Designing a nanobody against a CheY-like receiver domain

The target, a CheY or CheY-like receiver domain from Flavobacterium: MKDPKLLFYLDDDRDDLTFFKDAAAQLGHLVTTYTNAPDLMLDLNLAAEKPHAIFLDVHMPLVNGEEILAVLKQSNDWKNIPVVMISGAYPKKLVKQYTDSGADYLMKKRSTMPDLKTAIDEALQSLPMTSV

The starting nanobody: QVQLQESGGGLVQAGGSLRLSCAASGSTFSIYALGWYRQAPGKEREFVAGIYILDVILYADSVKGRFTISRDNDTVYLQMNSLKPEDTAVYYCAASRWLSLMSSEAIDYWGQGTQVTVSS

Folding the sequences together gives this model.
């Protein structure tokens, strides 16, 4: 039995948001989904409870995922929230860019529910402990 | 509608300084990021510096330590020190409702540009 976690996920693809939310729910986690960065940032600013991790899609047409990662990691209020990047592919140049910008994990997109659940579980296990 | 007006460009010798200003007017309450791009002759526009929600600041690597972005309400400034001939470009103010300045598709408003020329 896994510890329930609060997760935020930013992706402009609603099907990907739904697929991820369903997979995480089967693992016992609560996911808040966002289609735009301003809504995510407003909730982070107002939230009484910060998420255990933020998942960011790399390929959004109006939003540069590396830029959002940098904004989160340069904020004194948010830099300690783990950030997981999600992409279909990770060329070595992209891996270096996200690692240098402070990404905590690089998760590959999965097309089946079992693979996605495994990927989410592995990502969360690689992040810092949240129990107090 | 948002309008962006740049000022402060000019000619300066290498090693010199210039301060650019960008005044934003109109319906600015939905702008989440303001910043600067530049375009050298024969090159594409490139991101220079941005100031975001909660005053988070990002710089292009090529200007870190030499340029400083700041904001006073709806006016954004770019202090450019230790200028190099490579900094010669038209500088554009840019505004985004999408919290993104590094994707040109996310820029909702552009200024008309101001020329900065750095002579050796």
């Amino acid at each position: 039995m896994k510890d329930p976690k609060l997760l935020f996920y930013l992706d402009d693809d609603r099907d990907d948001l739904t697929f991820f939310k369903d997979a995480a729910a089967q693992l016992g986690h609560l996911v808040t989904t966002y289609t735009n960065a301003p809504d995510l940032m407003l909730d982070l600013n107002l939230a009484a409870e910060k998420p255990h991790a933020i998942f960011l899609d790399v390929h959004m047409p109006l939003v540069n995922g590396e830029e959002i990662l940098a904004v989160l990691k340069q904020s004194n209020d948010w830099k300690n929230i783990p950030v997981v990047m999600i992409s279909g592919a990770y060329p070595k140049k992209l891996v270096k860019q996200y690692t240098d910008s402070g990404a905590d994990y690089l998760m590959k997109k999965r097309s089946t529910m079992p693979d996605l659940k495994t990927a989410i579980d592995e990502a969360l296990q690689s992040l810092p402990m949240t129990s107090v | 509608q948002v309008q962006l007006q740049e000022s402060g460009g000019g000619l300066v010798q290498a090693g010199g300084s210039l301060r650019l200003s960008c005044a934003a007017s109109g319906s600015t309450f939905s702008i989440y990021a303001l910043g600067w791009y530049r375009q050298a002759p024969g090159k594409e526009r490139e991101f220079v510096a941005g100031i975001y929600i909660l005053d988070v600041i990002l710089y292009a690597d090529s200007v870190k330590g030499r340029f400083t972005i700041s904001r006073d309400n709806d006016t954004v400034y770019l202090q450019m020190n230790s200028l190099k001939p490579e900094d010669t470009a038209v500088y554009y103010c840019a505004a985004s409702r999408w919290l993104s300045l590094m994707s040109s598709e996310a820029i909702d408003y552009w200024g008309q540009g101001t020329q900065v020329t750095v002579s050796s």

The site spans target helix residues A37, P38, M41, L42, N45, E67, I68, A70, V71 and Q74, and loop residues N36, P61 to N64, S75 and W78. Numbering is sequential along each chain, with no antibody scheme. All structures and outcomes here are computed, and none is measured.

1. Q: What do W98G+M102G do in the nanobody's CDR3? A: The variant ranks lower than the start. Glycine removes large side chains and loosens the backbone, but neither design docks convincingly, so contacts cannot explain the difference.

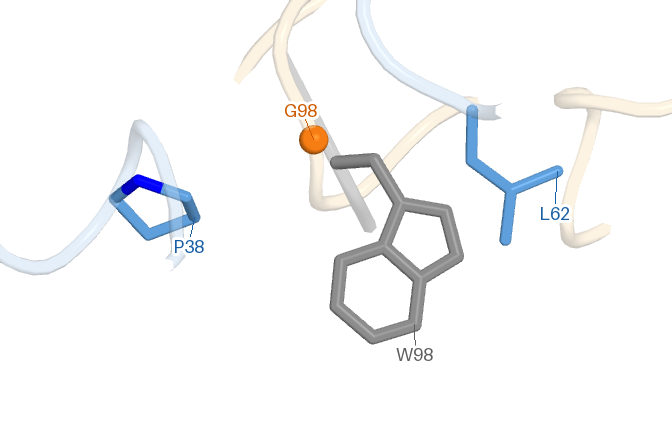
W98G near target P38 and L62, with the old side chain gray, the new one orange and target residues blue. Dashes in these pictures mark polar contacts in a single prediction; the text follows the consensus of the predictions, so the two can differ.

2. Q: What about M102F+S103L, also in CDR3? A: This pair is predicted to improve binding and becomes the running best. A credible pose now appears: F102 rests against target N64 and E67, its backbone hydrogen-bonding to E67, while L103 lies along target L62, V63 and N64. Added nonpolar surface probably suits this loop, though the swaps share the credit.

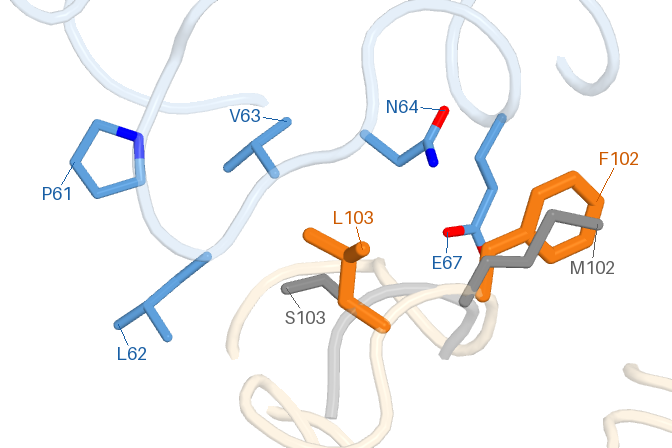
M102F+S103L beside target P61 to N64 and E67.

3. Q: How does F102L compare? A: It ranks far lower. The contacts with target N64 and E67 give way to an uncertain pose. Leucine is also hydrophobic, so the ring's size or flatness may be what counts.

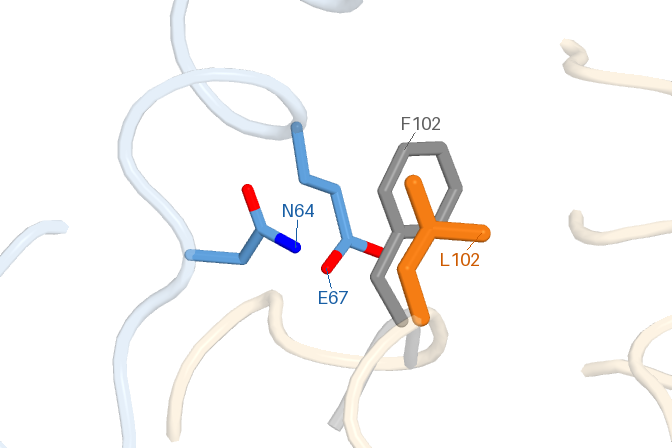
F102L with target N64 and E67.

4. Q: What follows from Y52L in CDR2? A: Predicted binding is severely impaired. Y52 hydrogen-bonds to target E67 and touches both E67 and V71, whereas the variant has no reliable placement. Leucine lacks both hydroxyl and ring, and either loss could matter.

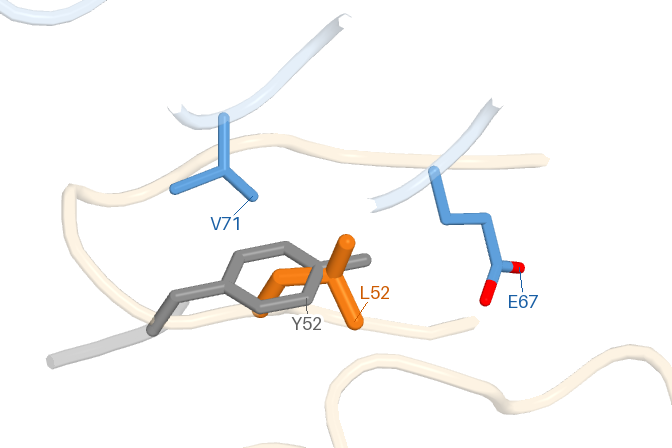
Y52L with target E67 and V71.

5. Q: How does I53F+L99M, spanning CDR2 and CDR3, fare? A: It outperforms the running best in silico and replaces it. F53 keeps isoleucine's contacts with target M41 and L42 and adds N45 and W78. M99 keeps leucine's with target P38, M41 and V71 and adds A37 and I68. Binder S100 trades its hydrogen bond to target E67 for one to the L62 backbone. The longer side chains plausibly cover this hydrophobic patch better, but their separate shares are unknown.

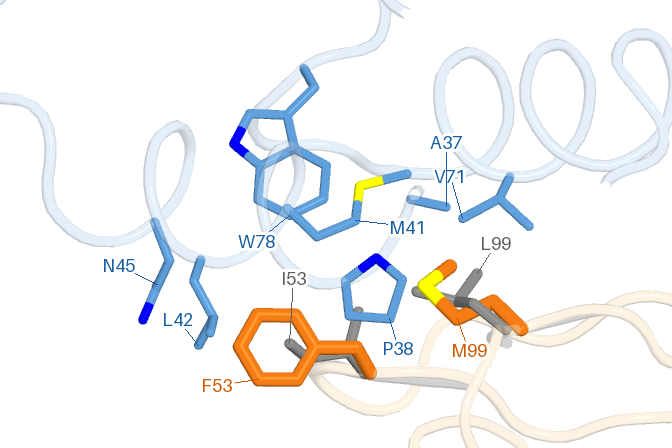
I53F+L99M among target A37, P38, M41, L42, N45, V71 and W78.

6. Q: What does L101I do in CDR3? A: It ranks much lower. Both residues make the same backbone hydrogen bond to target E67, so the contacts leave the drop unexplained.

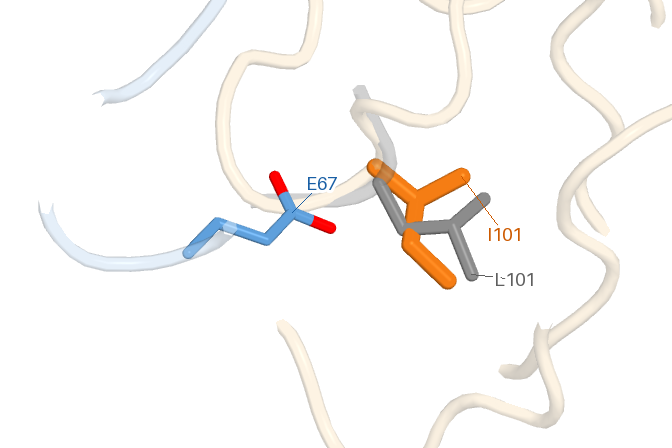
L101I beside target E67.

7. Q: And L101Y? A: It underperforms badly in silico. Leucine's backbone bond to target E67 gives way to an unsettled pose. With isoleucine also faring poorly, the loop may depend on leucine's particular shape.

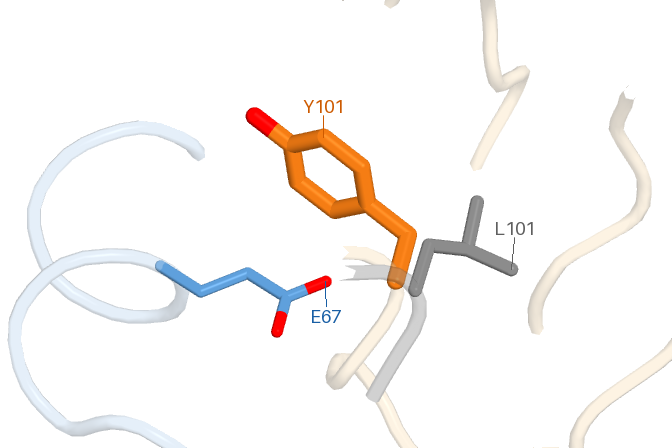
L101Y beside target E67.

8. Q: What comes of F53H+F102N? A: The pair is predicted to impair binding sharply. One phenylalanine covered target M41, L42, N45 and W78, the other N64 and E67, and with polar replacements no dependable pose remains. Lost hydrophobic burial is a likely cause, at either position or both.

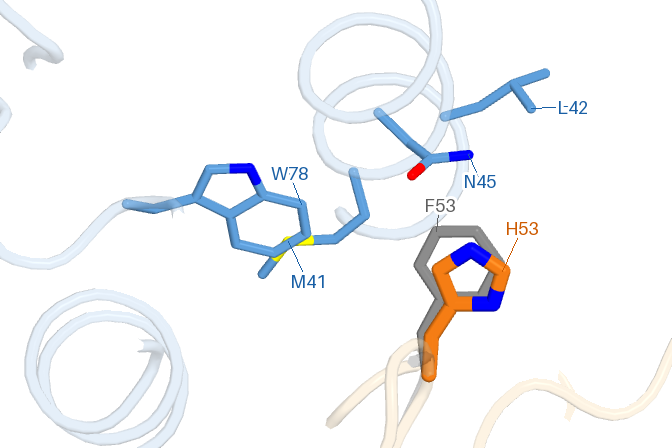
F53H with target M41, L42, N45 and W78.

9. Q: How does F102S fare? A: It falls far down the ranking. Serine keeps the backbone bond and hydrogen-bonds to target N64 and E67 where the ring used to rest. Binder W98 gains target L62 and S100 switches back to E67, but binder L58 loses target V71 and Q74. New hydrogen bonds apparently cannot replace the ring's packing.

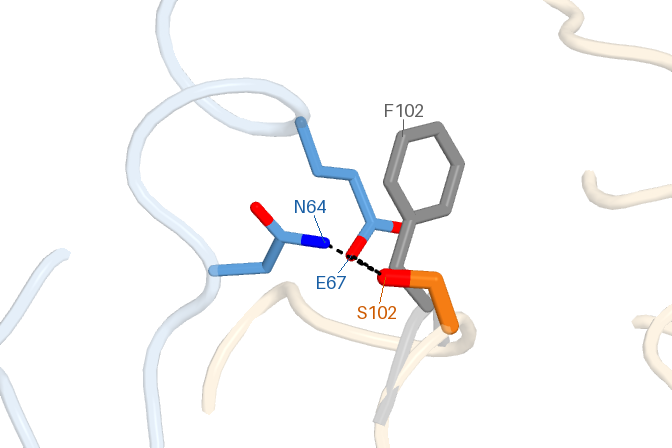
F102S with target N64 and E67.

10. Q: What about F53S? A: Predicted binding is greatly impaired. Serine makes no lasting contact, abandoning target M41, L42, N45 and W78. Binder Y32, V56 and M99 also lose target L42, Q74 and V71, respectively, suggesting that bulk at 53 steadies the wider interface.

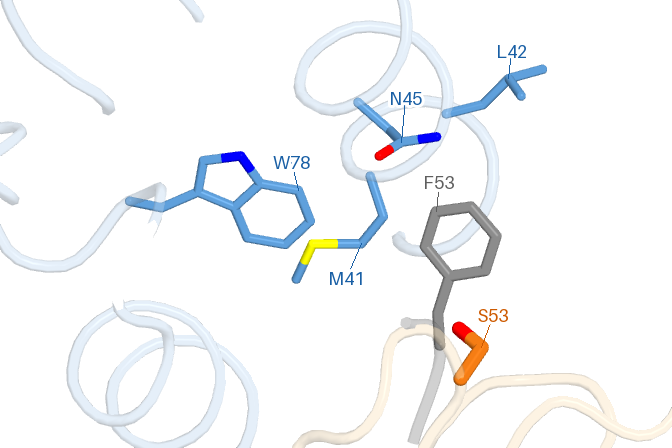
F53S with target M41, L42, N45 and W78.

11. Q: What happens with F102R? A: It underperforms by a wide margin in silico. Arginine keeps the backbone bond and lies against target E67, but leaves N64 and shows no salt bridge despite the opposite charge. Binder S100 changes hydrogen-bond partners, and M99 loses target A37. A flexible, charged chain seems a poor substitute for the ring.

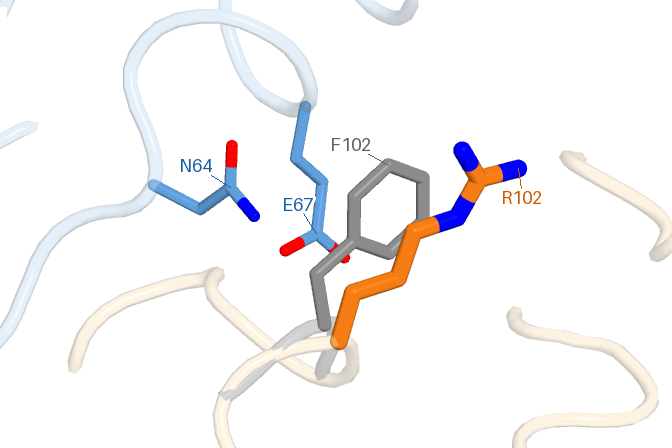
F102R with target N64 and E67.

12. Q: Where does W98R+L101K rank? A: Far below the running best. W98 sat against target N36 and P38, and the L101 backbone bonded to target E67, but the variant cannot be placed with confidence. Burying positive charges may be costly, though neither swap is tested alone.

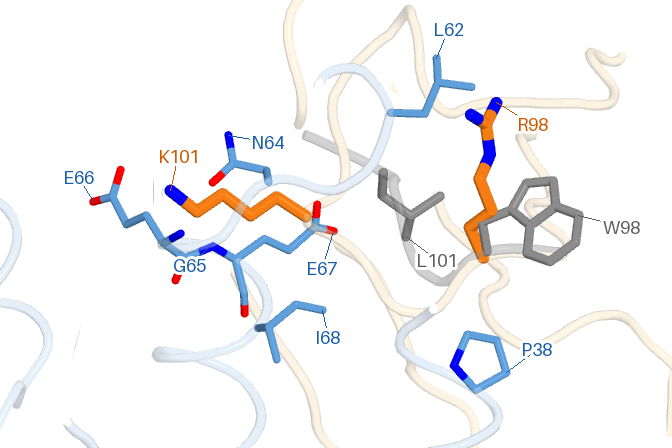
W98R+L101K laid onto the earlier design's pose, near target P38, L62 and N64 to I68.

13. Q: How does L58I+F102I, in CDR2 and CDR3, compare? A: It ranks much lower. L58 nestled against target A70, V71 and Q74, while I58 only grazes E67, A70 and Q74. I102 retains target E67 but not N64, and binder M99 loses target A37 and P38. Branching close to the backbone may spoil the fit at either position.

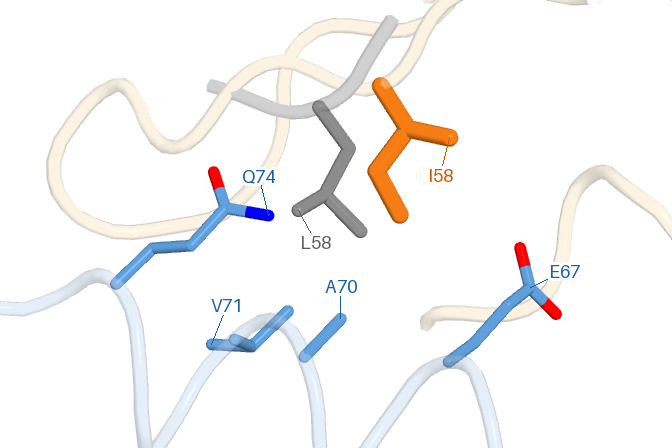
L58I with target E67, A70, V71 and Q74.

14. Q: What does F102M, restoring the starting residue, do? A: It underperforms in silico, though less than the other swaps of F102. Methionine holds target E67 but not N64. Binder S100 gains hydrogen bonds, while Y32 loses target P38 and L42, and M99 loses A37. This isolates a predicted benefit of phenylalanine, which a long nonpolar chain may partly mimic.

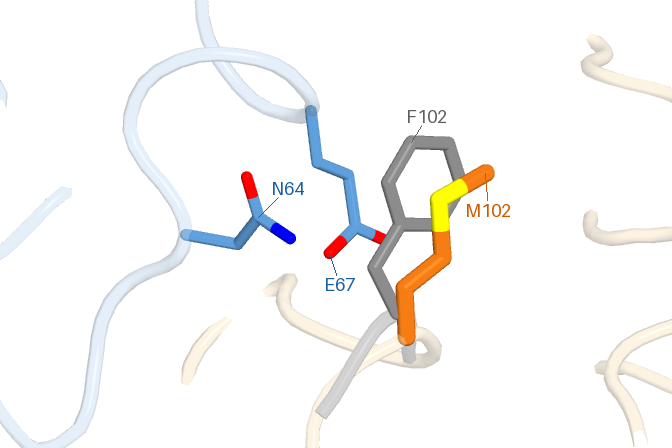
F102M with target N64 and E67.

15. Q: What follows from L54P in CDR2? A: It is predicted to improve binding and becomes the running best. Proline keeps leucine's contact with target W78 but drops N45, and binder M99 loses target V71. The contacts do not explain the gain; proline may stiffen the loop in a suitable shape.

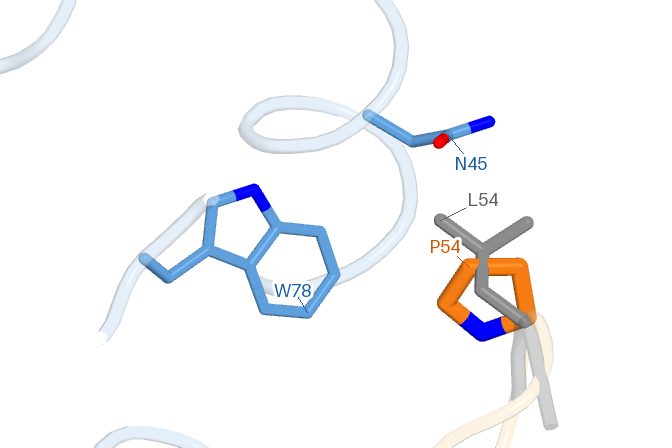
L54P with target N45 and W78.

The best design overall carries I53F+L54P+L99M+M102F+S103L, ranks far higher than the start and has a confidently predicted interface: QVQLQESGGGLVQAGGSLRLSCAASGSTFSIYALGWYRQAPGKEREFVAGIYFPDVILYADSVKGRFTISRDNDTVYLQMNSLKPEDTAVYYCAASRWMSLFLSEAIDYWGQGTQVTVSS

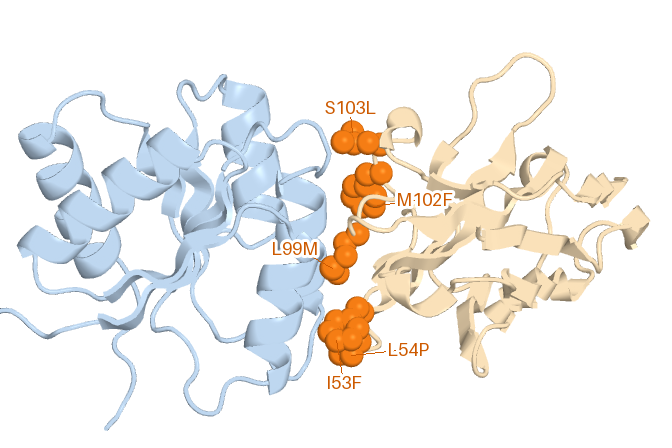
The final complex, with the target pale blue, the binder pale orange and side chains that differ from the start as orange spheres.

What does this target want? The predictions favor broad nonpolar coverage of its helices. Binder F53 covers target M41, L42 and N45, P54 meets W78, and M99 meets A37, P38 and M41. Binder Y32 and W98 flank target P38, while V56 and L58 cover V71 and Q74.

Around target E67, they favor tyrosine at binder 52 and hydrogen bonds from the backbones of binder L101 and F102. Phenylalanine leads everything tried at 102, and leucine does so at 101. Binder S100 and L103 engage the target's L62 to N64 loop, through a hydrogen bond and nonpolar contact respectively.

They disfavor giving up the rings at binder 52, 53 and 102, putting polar or charged side chains in place of the hydrophobic ones, and treating leucine and isoleucine as interchangeable.